A minibinder for triphosphoribosyl-dephospho-CoA synthase

A phenylalanine on a surface loop is the landmark of this site on triphosphoribosyl-dephospho-CoA synthase from Nitrosomonadales. An isoleucine sits beside it, and a 67-residue helical binder lies across the pair. Every structure and outcome here comes from computation rather than measurement.

The target sequence: MRISVQQAYLNACLAELEALKPGNVHIFADGHGMQVQDFILSAEVSAPALCDDQAFGVRSLGQRILDALQATYDKVGCNTNLGIVLLAGPIVQALKEYPQLDLKNGLQQVLQQTTMADASCVYEGIRLVSPAGMGQREEHDISQVPQIDLLEAMRLASAHDTVARQYVDGYETIFSQALPLYRELMARWERPAWALTAVYLYWLSTFPDSHIARKYGAETATSVKQESQAQYKALLAMENPKHAMPALLAWDQALKQQKLNPGTSADLTVITAMCASLTP

The starting binder: MDDFEALILDLAKEYGIAPDEAEKLLKFAMKEYKKFRAKFDSSDIDPEEFDKRLFRIAERMIEYVRD

In silico complex, binder last:
């Protein structure tokens, strides 16, 4: 490994912000009341909180995640990176606890050894970044969290949450689909930012975006997925992806006008980029 | 600032970007630079790291439009 996991995390967060992602925050357009600068600051404060065991001590997976979410909230005051931290935490833990295993196998070990204390920490972090109006949700969460480990909590959520699905499947879609796609497009186009735009469209085309589904329902999320499939197919057919730019920017504006933010697909794009820099 | 503008224009010329497209790209990049500068002034970011990030933003913007 040529760079530290902290640098890999930071680089992935910044690379994703620099990629054109219709409906999401990126350098070509702000959206949804947030600015690129808020995400940059979040990446900078969460990176040491997630990764720096000298400063924070050796920690359980749950505590690592909670520390990163706390650092972000203390600095930015809003949820910018919950899905990113939830997915990056096991990667960091795997590299620290299982440095002799390849990343995929180390992740499998970390995820299968999660505890009820990990679940408690993660739910505390979710409550921290999910402000007021959660009374009904708290009733549902109480019945699920204190009596099960983190992997089981994610399994219960995985039918409706693509982040939770990664925990259950051991990041299989990332390693077997998204990462190979990224590497092929890097070789084909030699344009890292366009390759990440394509990875974002892959995620949005493959799974209904969980953030959209929670806010607007499954039918809306499926409609956006179908729109993404057309854009993704057109982009992949292009020898020079620059020719997709007008259509993607128009679609970006249309999604933002409808307040449709594919935040889960963006988070998975960060993690795909992070895995790419941490694996051969 | 003058170094960043020169970099954008040099990269645009190297990649065959038309002057009017280069001007639009520079205008957009300068807008993002000002936003990033405001956050930099409120943080402890190393000045050399700040310059590296601006260079990278310019490279990404050119990457999207180059032939």
């Amino acid at each position: 490994m040529r760079i530290s996991v902290q640098q890999a995390y930071l680089n992935a967060c910044l690379a994703e912000l620099e990629a054109l992602k219709p409906g999401n925050v990126h350098i070509f357009a702000d959206g949804h009341g947030m600015q690129v600068q808020d995400f940059i600051l979040s990446a900078e404060v969460s990176a040491p909180a997630l990764c720096d065991d000298q400063a924070f001590g050796v920690r359980s997976l749950g505590q690592r995640i909670l520390d990163a979410l706390q650092a972000t909230y203390d600095k930015v005051g809003c949820n910018t990176n919950l899905g990113i931290v939830l997915l990056a935490g096991p990667i960091v833990q795997a590299l620290k606890e299982y440095p002799q295993l390849d990343l995929k196998n180390g992740l499998q070990q970390v995820l299968q050894q999660t505890t009820m204390a990990d679940a408690s920490c993660v739910y505390e972090g979710i409550r921290l970044v999910s402000p007021a109006g959660m009374g009904q949700r708290e009733e549902h969460d109480i019945s699920q969290v204190p009596q099960i480990d983190l992997l089981e909590a994610m399994r219960l959520a995985s039918a409706h949450d693509t982040v939770a699905r990664q925990y259950v499947d051991g990041y299989e879609t990332i390693f077997s689909q998204a990462l190979p796609l990224y590497r092929e497009l890097m070789a084909r186009w030699e344009r890292p930012a366009w390759a990440l735009t394509a990875v974002y469209l892959y995620w949005l085309s493959t799974f209904p975006d969980s953030h959209i589904a929670r806010k607007y329902g499954a039918e809306t999320a499926t409609s956006v997925k179908q729109e993404s499939q057309a854009q993704y197919k057109a982009l992949l057919a292009m020898e020079n992806p620059k020719h997709a730019m007008p259509a993607l920017l128009a679609w970006d504006q249309a999604l933002k006008q409808q307040k449709l933010n594919p935040g889960t697909s963006a988070d998975l794009t960060v993690i795909t980029a992070m895995c790419a820099s941490l694996t051969p | 600032m003058d170094d960043f503008e020169a970099l954008i224009l040099d990269l645009a010329k190297e990649y065959g970007i038309a002057p009017d497209e280069a001007e639009k790209l520079l205008k957009f990049a300068m807008k993002e630079y000002k936003k990033f500068r405001a956050k930099f002034d409120s943080s402890d970011i190393d000045p050399e790291e700040f310059d590296k990030r601006l260079f990278r933003i310019a490279e990404r913007m050119i990457e999207y439009v180059r032939d």

The binder's second and third helices meet that pair, target Ile27 and Phe28. Binder Arg56 and Arg60 form salt bridges with target Glu18, while binder Tyr64 settles among target Leu20, Phe28, Trp194 and Met245. Each candidate is made from, and compared with, the best design so far, the working design.

The predicted grip of the F28M variant on the target tightens. In the second helix, the binder's phenylalanine touches target Ile27 and Phe28, whereas methionine touches only Phe28. A flexible side chain may fit more comfortably here, though the contacts alone don't explain the gain. The change is kept.

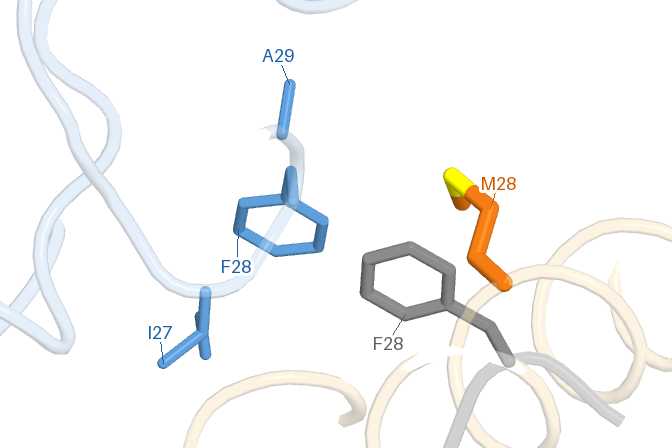
F28M beside target Ile27, Phe28 and Ala29, with the old side chain gray, the new one orange and target residues blue. Each close-up shows one of several predicted models, with close polar atoms joined by dashes; the text goes by what most predictions agree on, which may be fewer bonds.

When Y64F is modeled, the complex is essentially unaffected. Removing the hydroxyl from this third-helix residue costs hydrogen bonds to target Thr197 and the backbone of Leu20 and Ala193, but the ring keeps most of its neighbors. That suggests packing matters more than those bonds. Tyrosine stays.

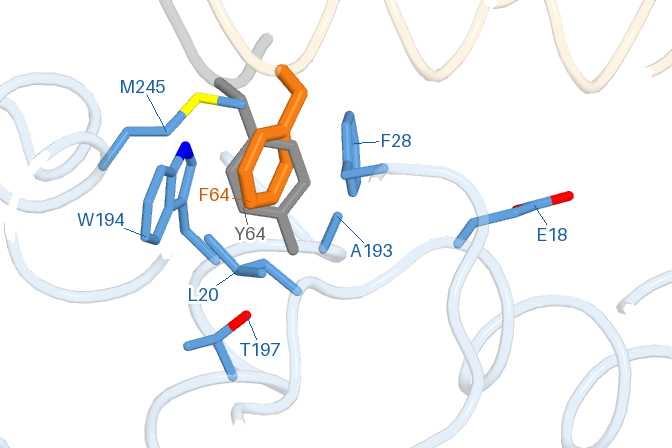
Y64F among target Leu20, Phe28, Trp194, Thr197 and Met245.

Under K35S, the computed affinity hardly moves. The second-helix lysine pairs with target Asp30, while serine makes no lasting contact, so this salt bridge seems dispensable. The working design retains lysine.

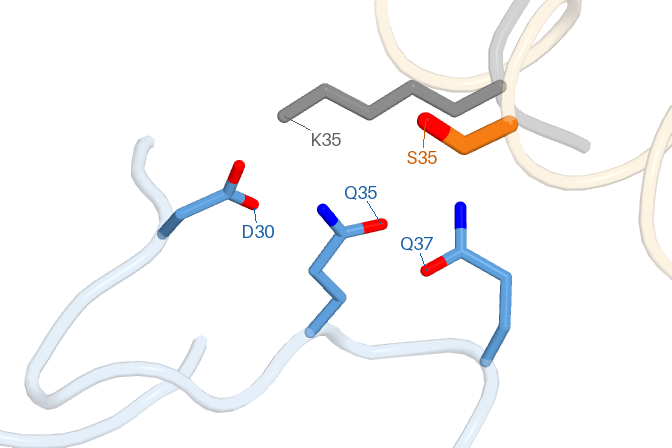
K35S near target Asp30, Gln35 and Gln37.

Under E63D, predicted binding is worse. Glutamate, late in the third helix, lies along target Arg191, Pro192 and Ala193 and hydrogen-bonds to the backbone of Ala193 and Trp194. Aspartate keeps only the Arg191 contact, probably because it is one carbon too short. Glutamate stays.

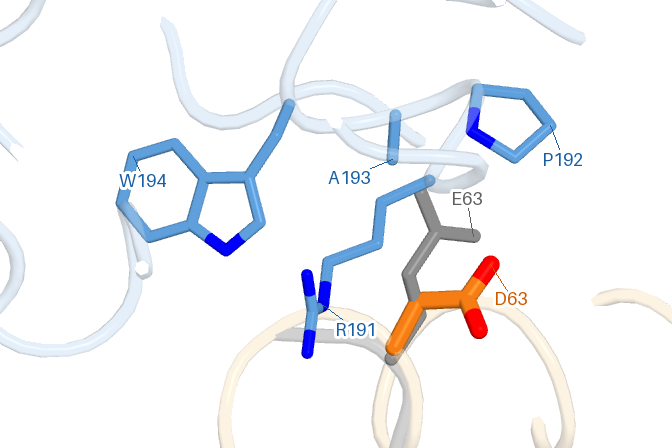
E63D beside target Arg191, Pro192, Ala193 and Trp194.

Under E32R/R66A, predicted affinity goes up. Binder Glu32, in the second helix, faces another acid, target Asp30. Arginine makes a salt bridge there, lies along target Ile27 to Ala29 and hydrogen-bonds to the backbone of His26 and Ile27. In the binder's tail, alanine removes a positive charge near target Arg191, giving up a hydrogen bond to target Glu190. Both changes plausibly relieve repulsion, and I can't divide the credit. Both are carried forward.

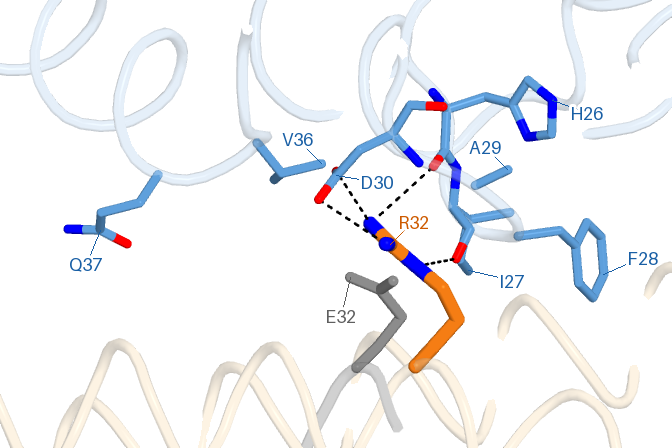
E32R along the target loop from His26 to Asp30.

The modeled grip of the V65A/A66P variant loosens sharply, and the binder can no longer be placed reliably. In the working design, Val65 touches target Met245, and the backbone at these two positions hydrogen-bonds to target Lys242, Arg191 and Asn240. Lost bulk, a backbone constrained by proline, or both could be responsible. The pair is dropped.

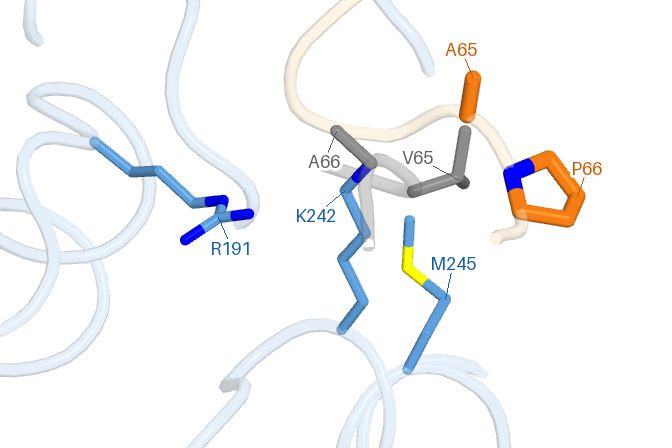
V65A/A66P near target Arg191, Lys242 and Met245.

When S43T is modeled, the complex is destabilized. Neither residue holds a contact with the target from this binder loop. Elsewhere, binder Arg53 gains target Ile40 and binder Val65 loses target Met245, but that is no clear explanation. Serine stays.

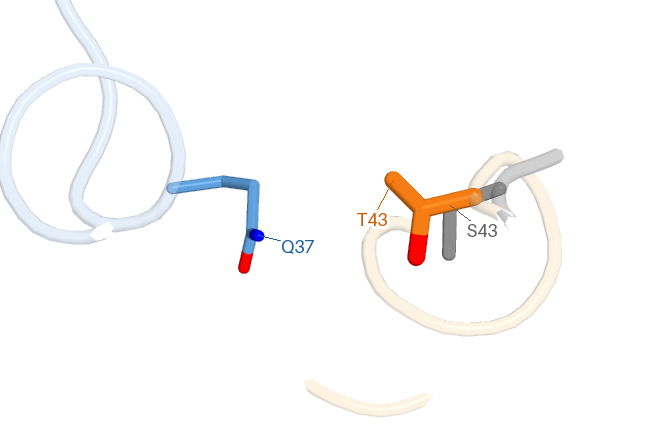
S43T near target Gln37.

Under K35S, now with binder Arg32 present, the expected affinity barely moves. Lysine only grazes target Asp30 in this setting, and serine hydrogen-bonds to it, apparently adding little where Arg32 already engages that acid. The change is not adopted.

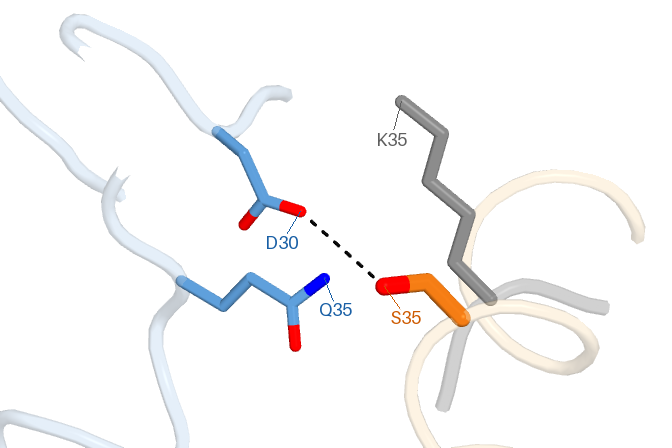
K35S beside target Asp30 and Gln35.

Under F36L/K39N, predicted binding is better. Both sit in the second helix. Position 36 trades a glancing contact with target Gln37 for one with Val36. Asparagine, replacing a lysine with no settled partner, hydrogen-bonds to target Gln35 and rests against Gln37, and binder Arg32 now reaches target Val36. The polar pairing is a tempting explanation, but neither change is tested alone. Both join the working design.

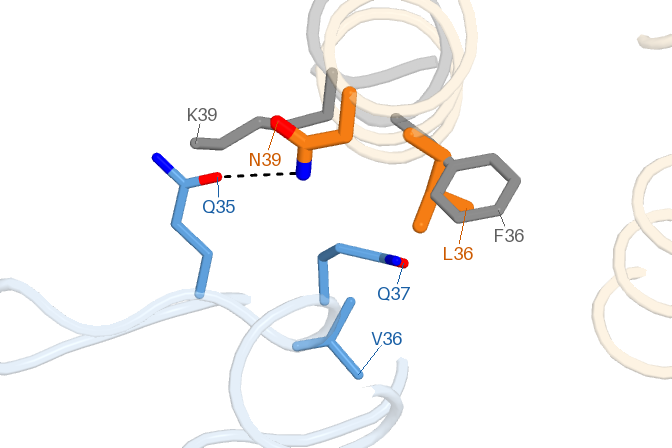
F36L/K39N beside target Gln35, Val36 and Gln37.

Under K35S/R37F, computed affinity goes down steeply. Position 35 still only brushes target Asp30, while phenylalanine, replacing an unengaged second-helix arginine, meets target Gln37 and Ile40. However, binder Met28 loses target Phe28, and binder Glu21 loses its salt bridge to target Lys242. Since K35S alone is neutral in earlier designs, I suspect the new ring shifts the binder. Neither change is kept.

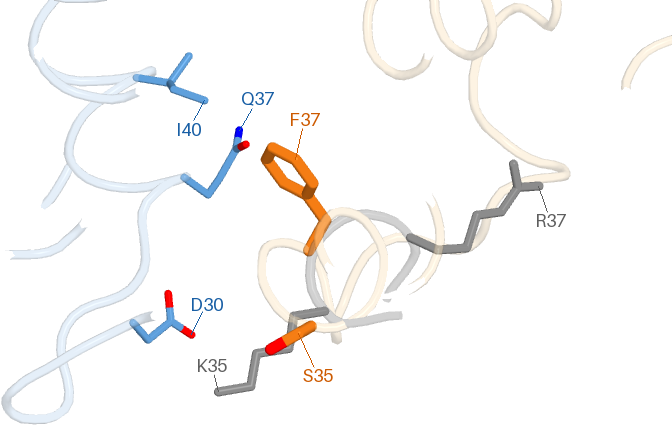
K35S/R37F near target Asp30, Gln37 and Ile40.

The predicted grip of the R32W/I57M variant loosens. Tryptophan reaches target Leu17 and Glu18 but gives up arginine's salt bridge to Asp30, its hydrogen bond to His26 and its packing against Phe28. In the third helix, position 57 exchanges target Ile27 for Glu18. Both changes seem to draw contact away from the central loop, and both are discarded.

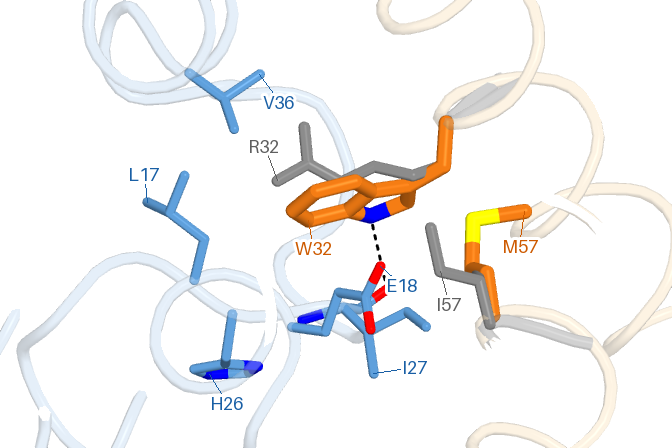
R32W/I57M near target Leu17, Glu18, His26 and Ile27, with the old binder laid onto the new pose.

When R32N/Y64H is modeled, the complex is destabilized. Asparagine retains only the hydrogen bond to the backbone of target Ile27. Histidine still meets target Phe28, Trp194 and Met245, but the smaller, more polar ring loses Ala19, Leu20, Ala193 and Thr197. Either loss could account for the result, and the working design stands.

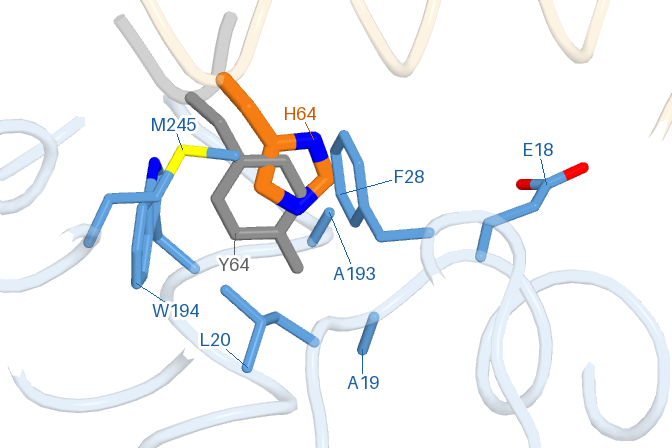
Y64H among target Leu20, Phe28, Ala193, Trp194 and Met245.

Under E21Q/Y64K, predicted affinity moves far downward, with no trustworthy placement of the binder. Glutamine removes the second-helix charge that pairs with target Lys242, and lysine puts a charge where the tyrosine ring has largely nonpolar surroundings. The latter looks costlier chemically, but this candidate cannot separate them. Both are dropped.

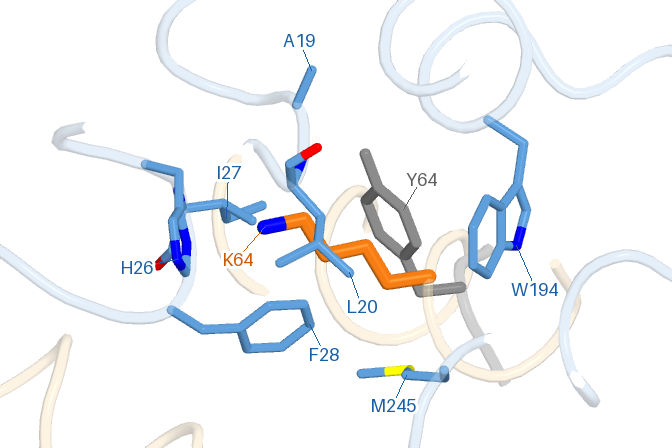
Y64K near target Leu20, Phe28, Trp194 and Met245, with the variant laid onto the earlier design's pose.

Under R53Y, modeled binding is better. This third-helix arginine touches target Ile40 and forms a salt bridge with Glu44. Tyrosine gives up the bridge and spreads across target Glu18, Val36 and Ile40, while binder Leu36 settles against target Val36 and binder Ser43 against target Gln37. Covering this partly nonpolar patch is probably worth more than the ion pair. The change is kept.

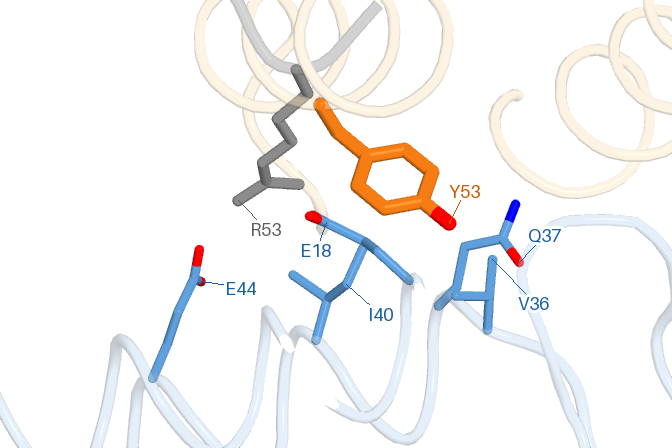
R53Y beside target Glu18, Val36, Ile40 and Glu44.

Under D67E, predicted affinity holds steady. Either acid at the binder's C-terminus pairs with target Lys242 and bonds through its backbone to target Arg191. An added backbone hydrogen bond to target Asn240 brings no evident benefit, so aspartate stays.

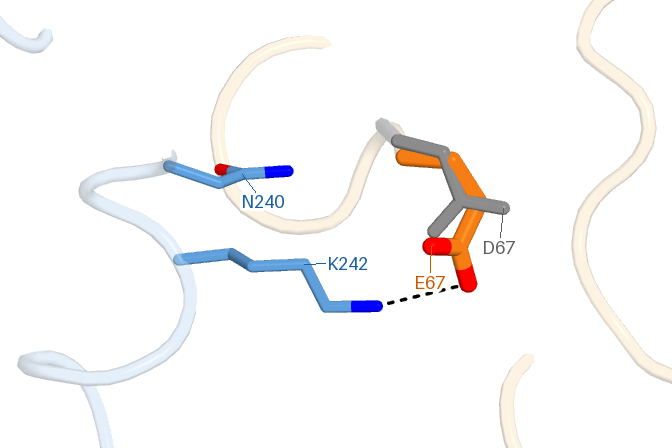
D67E near target Asn240 and Lys242.

The computed grip of the S43T/I57F variant loosens. Threonine keeps serine's contact with target Gln37, and phenylalanine adds target Val36 to Glu18 and Ile27. Binder Tyr53, however, moves from target Glu18 toward Leu14 and Glu44, which may reflect crowding. S43T is unfavorable alone in an earlier design, so the ring need not be at fault. Neither is adopted.

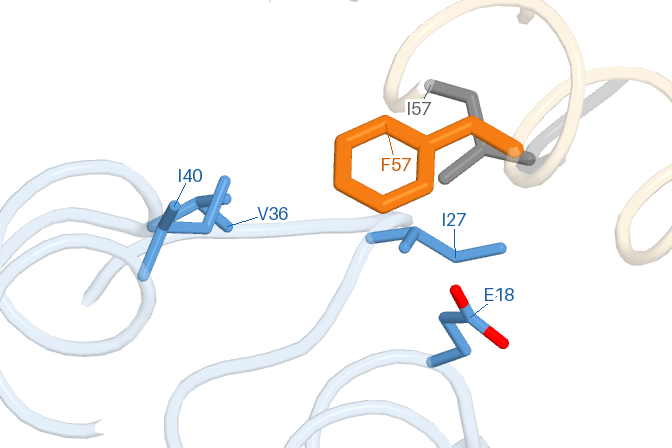
I57F among target Glu18, Ile27, Val36 and Ile40.

When M61G/A66V is modeled, the complex is severely destabilized and its arrangement becomes uncertain. Binder Met61 covers target Ile27 and Phe28; glycine removes that side chain and tends to weaken helices. Valine adds branching where the tail's backbone bonds to target Asn240. I suspect the glycine, though neither change is isolated, and both are discarded.

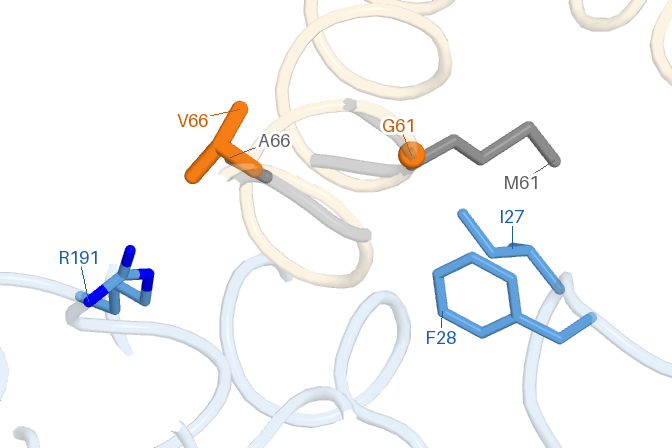
M61G/A66V near target Ile27, Phe28 and Arg191.

The best design overall carries F28M/E32R/F36L/K39N/R53Y/R66A. It is predicted to bind far better than the start, with a confidently modeled interface.

Its sequence: MDDFEALILDLAKEYGIAPDEAEKLLKMAMKRYKKLRANFDSSDIDPEEFDKYLFRIAERMIEYVAD

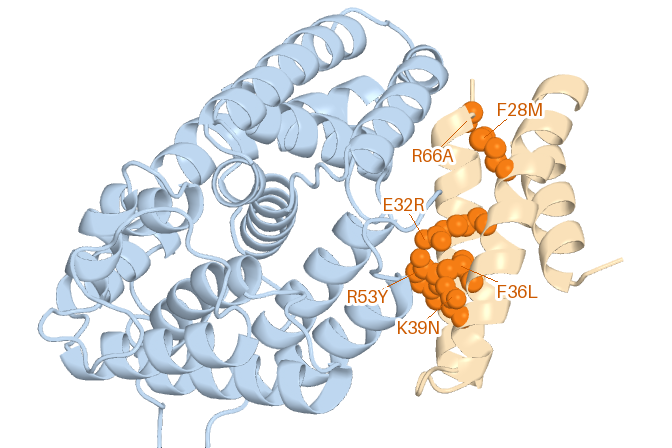
The final complex, with the target pale blue, the binder pale orange and side chains that differ from the start as orange spheres.

The predictions favor a binder that covers target Ile27 and Phe28 with nonpolar side chains, here Met28, Ile57 and Met61. They favor a six-membered aromatic ring at binder position 64, with the hydroxyl optional, and tyrosine at 53 over target Val36 and Ile40. Around that core, charges are complementary: binder Arg32 meets target Asp30, binder Arg56 and Arg60 meet target Glu18, and a terminal acid meets target Lys242. Binder position 63 does better with glutamate's reach, while Leu36 and Asn39 are favored as a pair.

The predictions argue against threonine at binder position 43 and, with less certainty because the changes come in pairs, against like charges facing target Asp30 or Arg191. The same caution applies to replacing binder Arg32, adding bulk at 57 or a ring at 37, putting glycine at 61 or histidine or lysine at 64, and trimming Val65 alongside a proline at 66.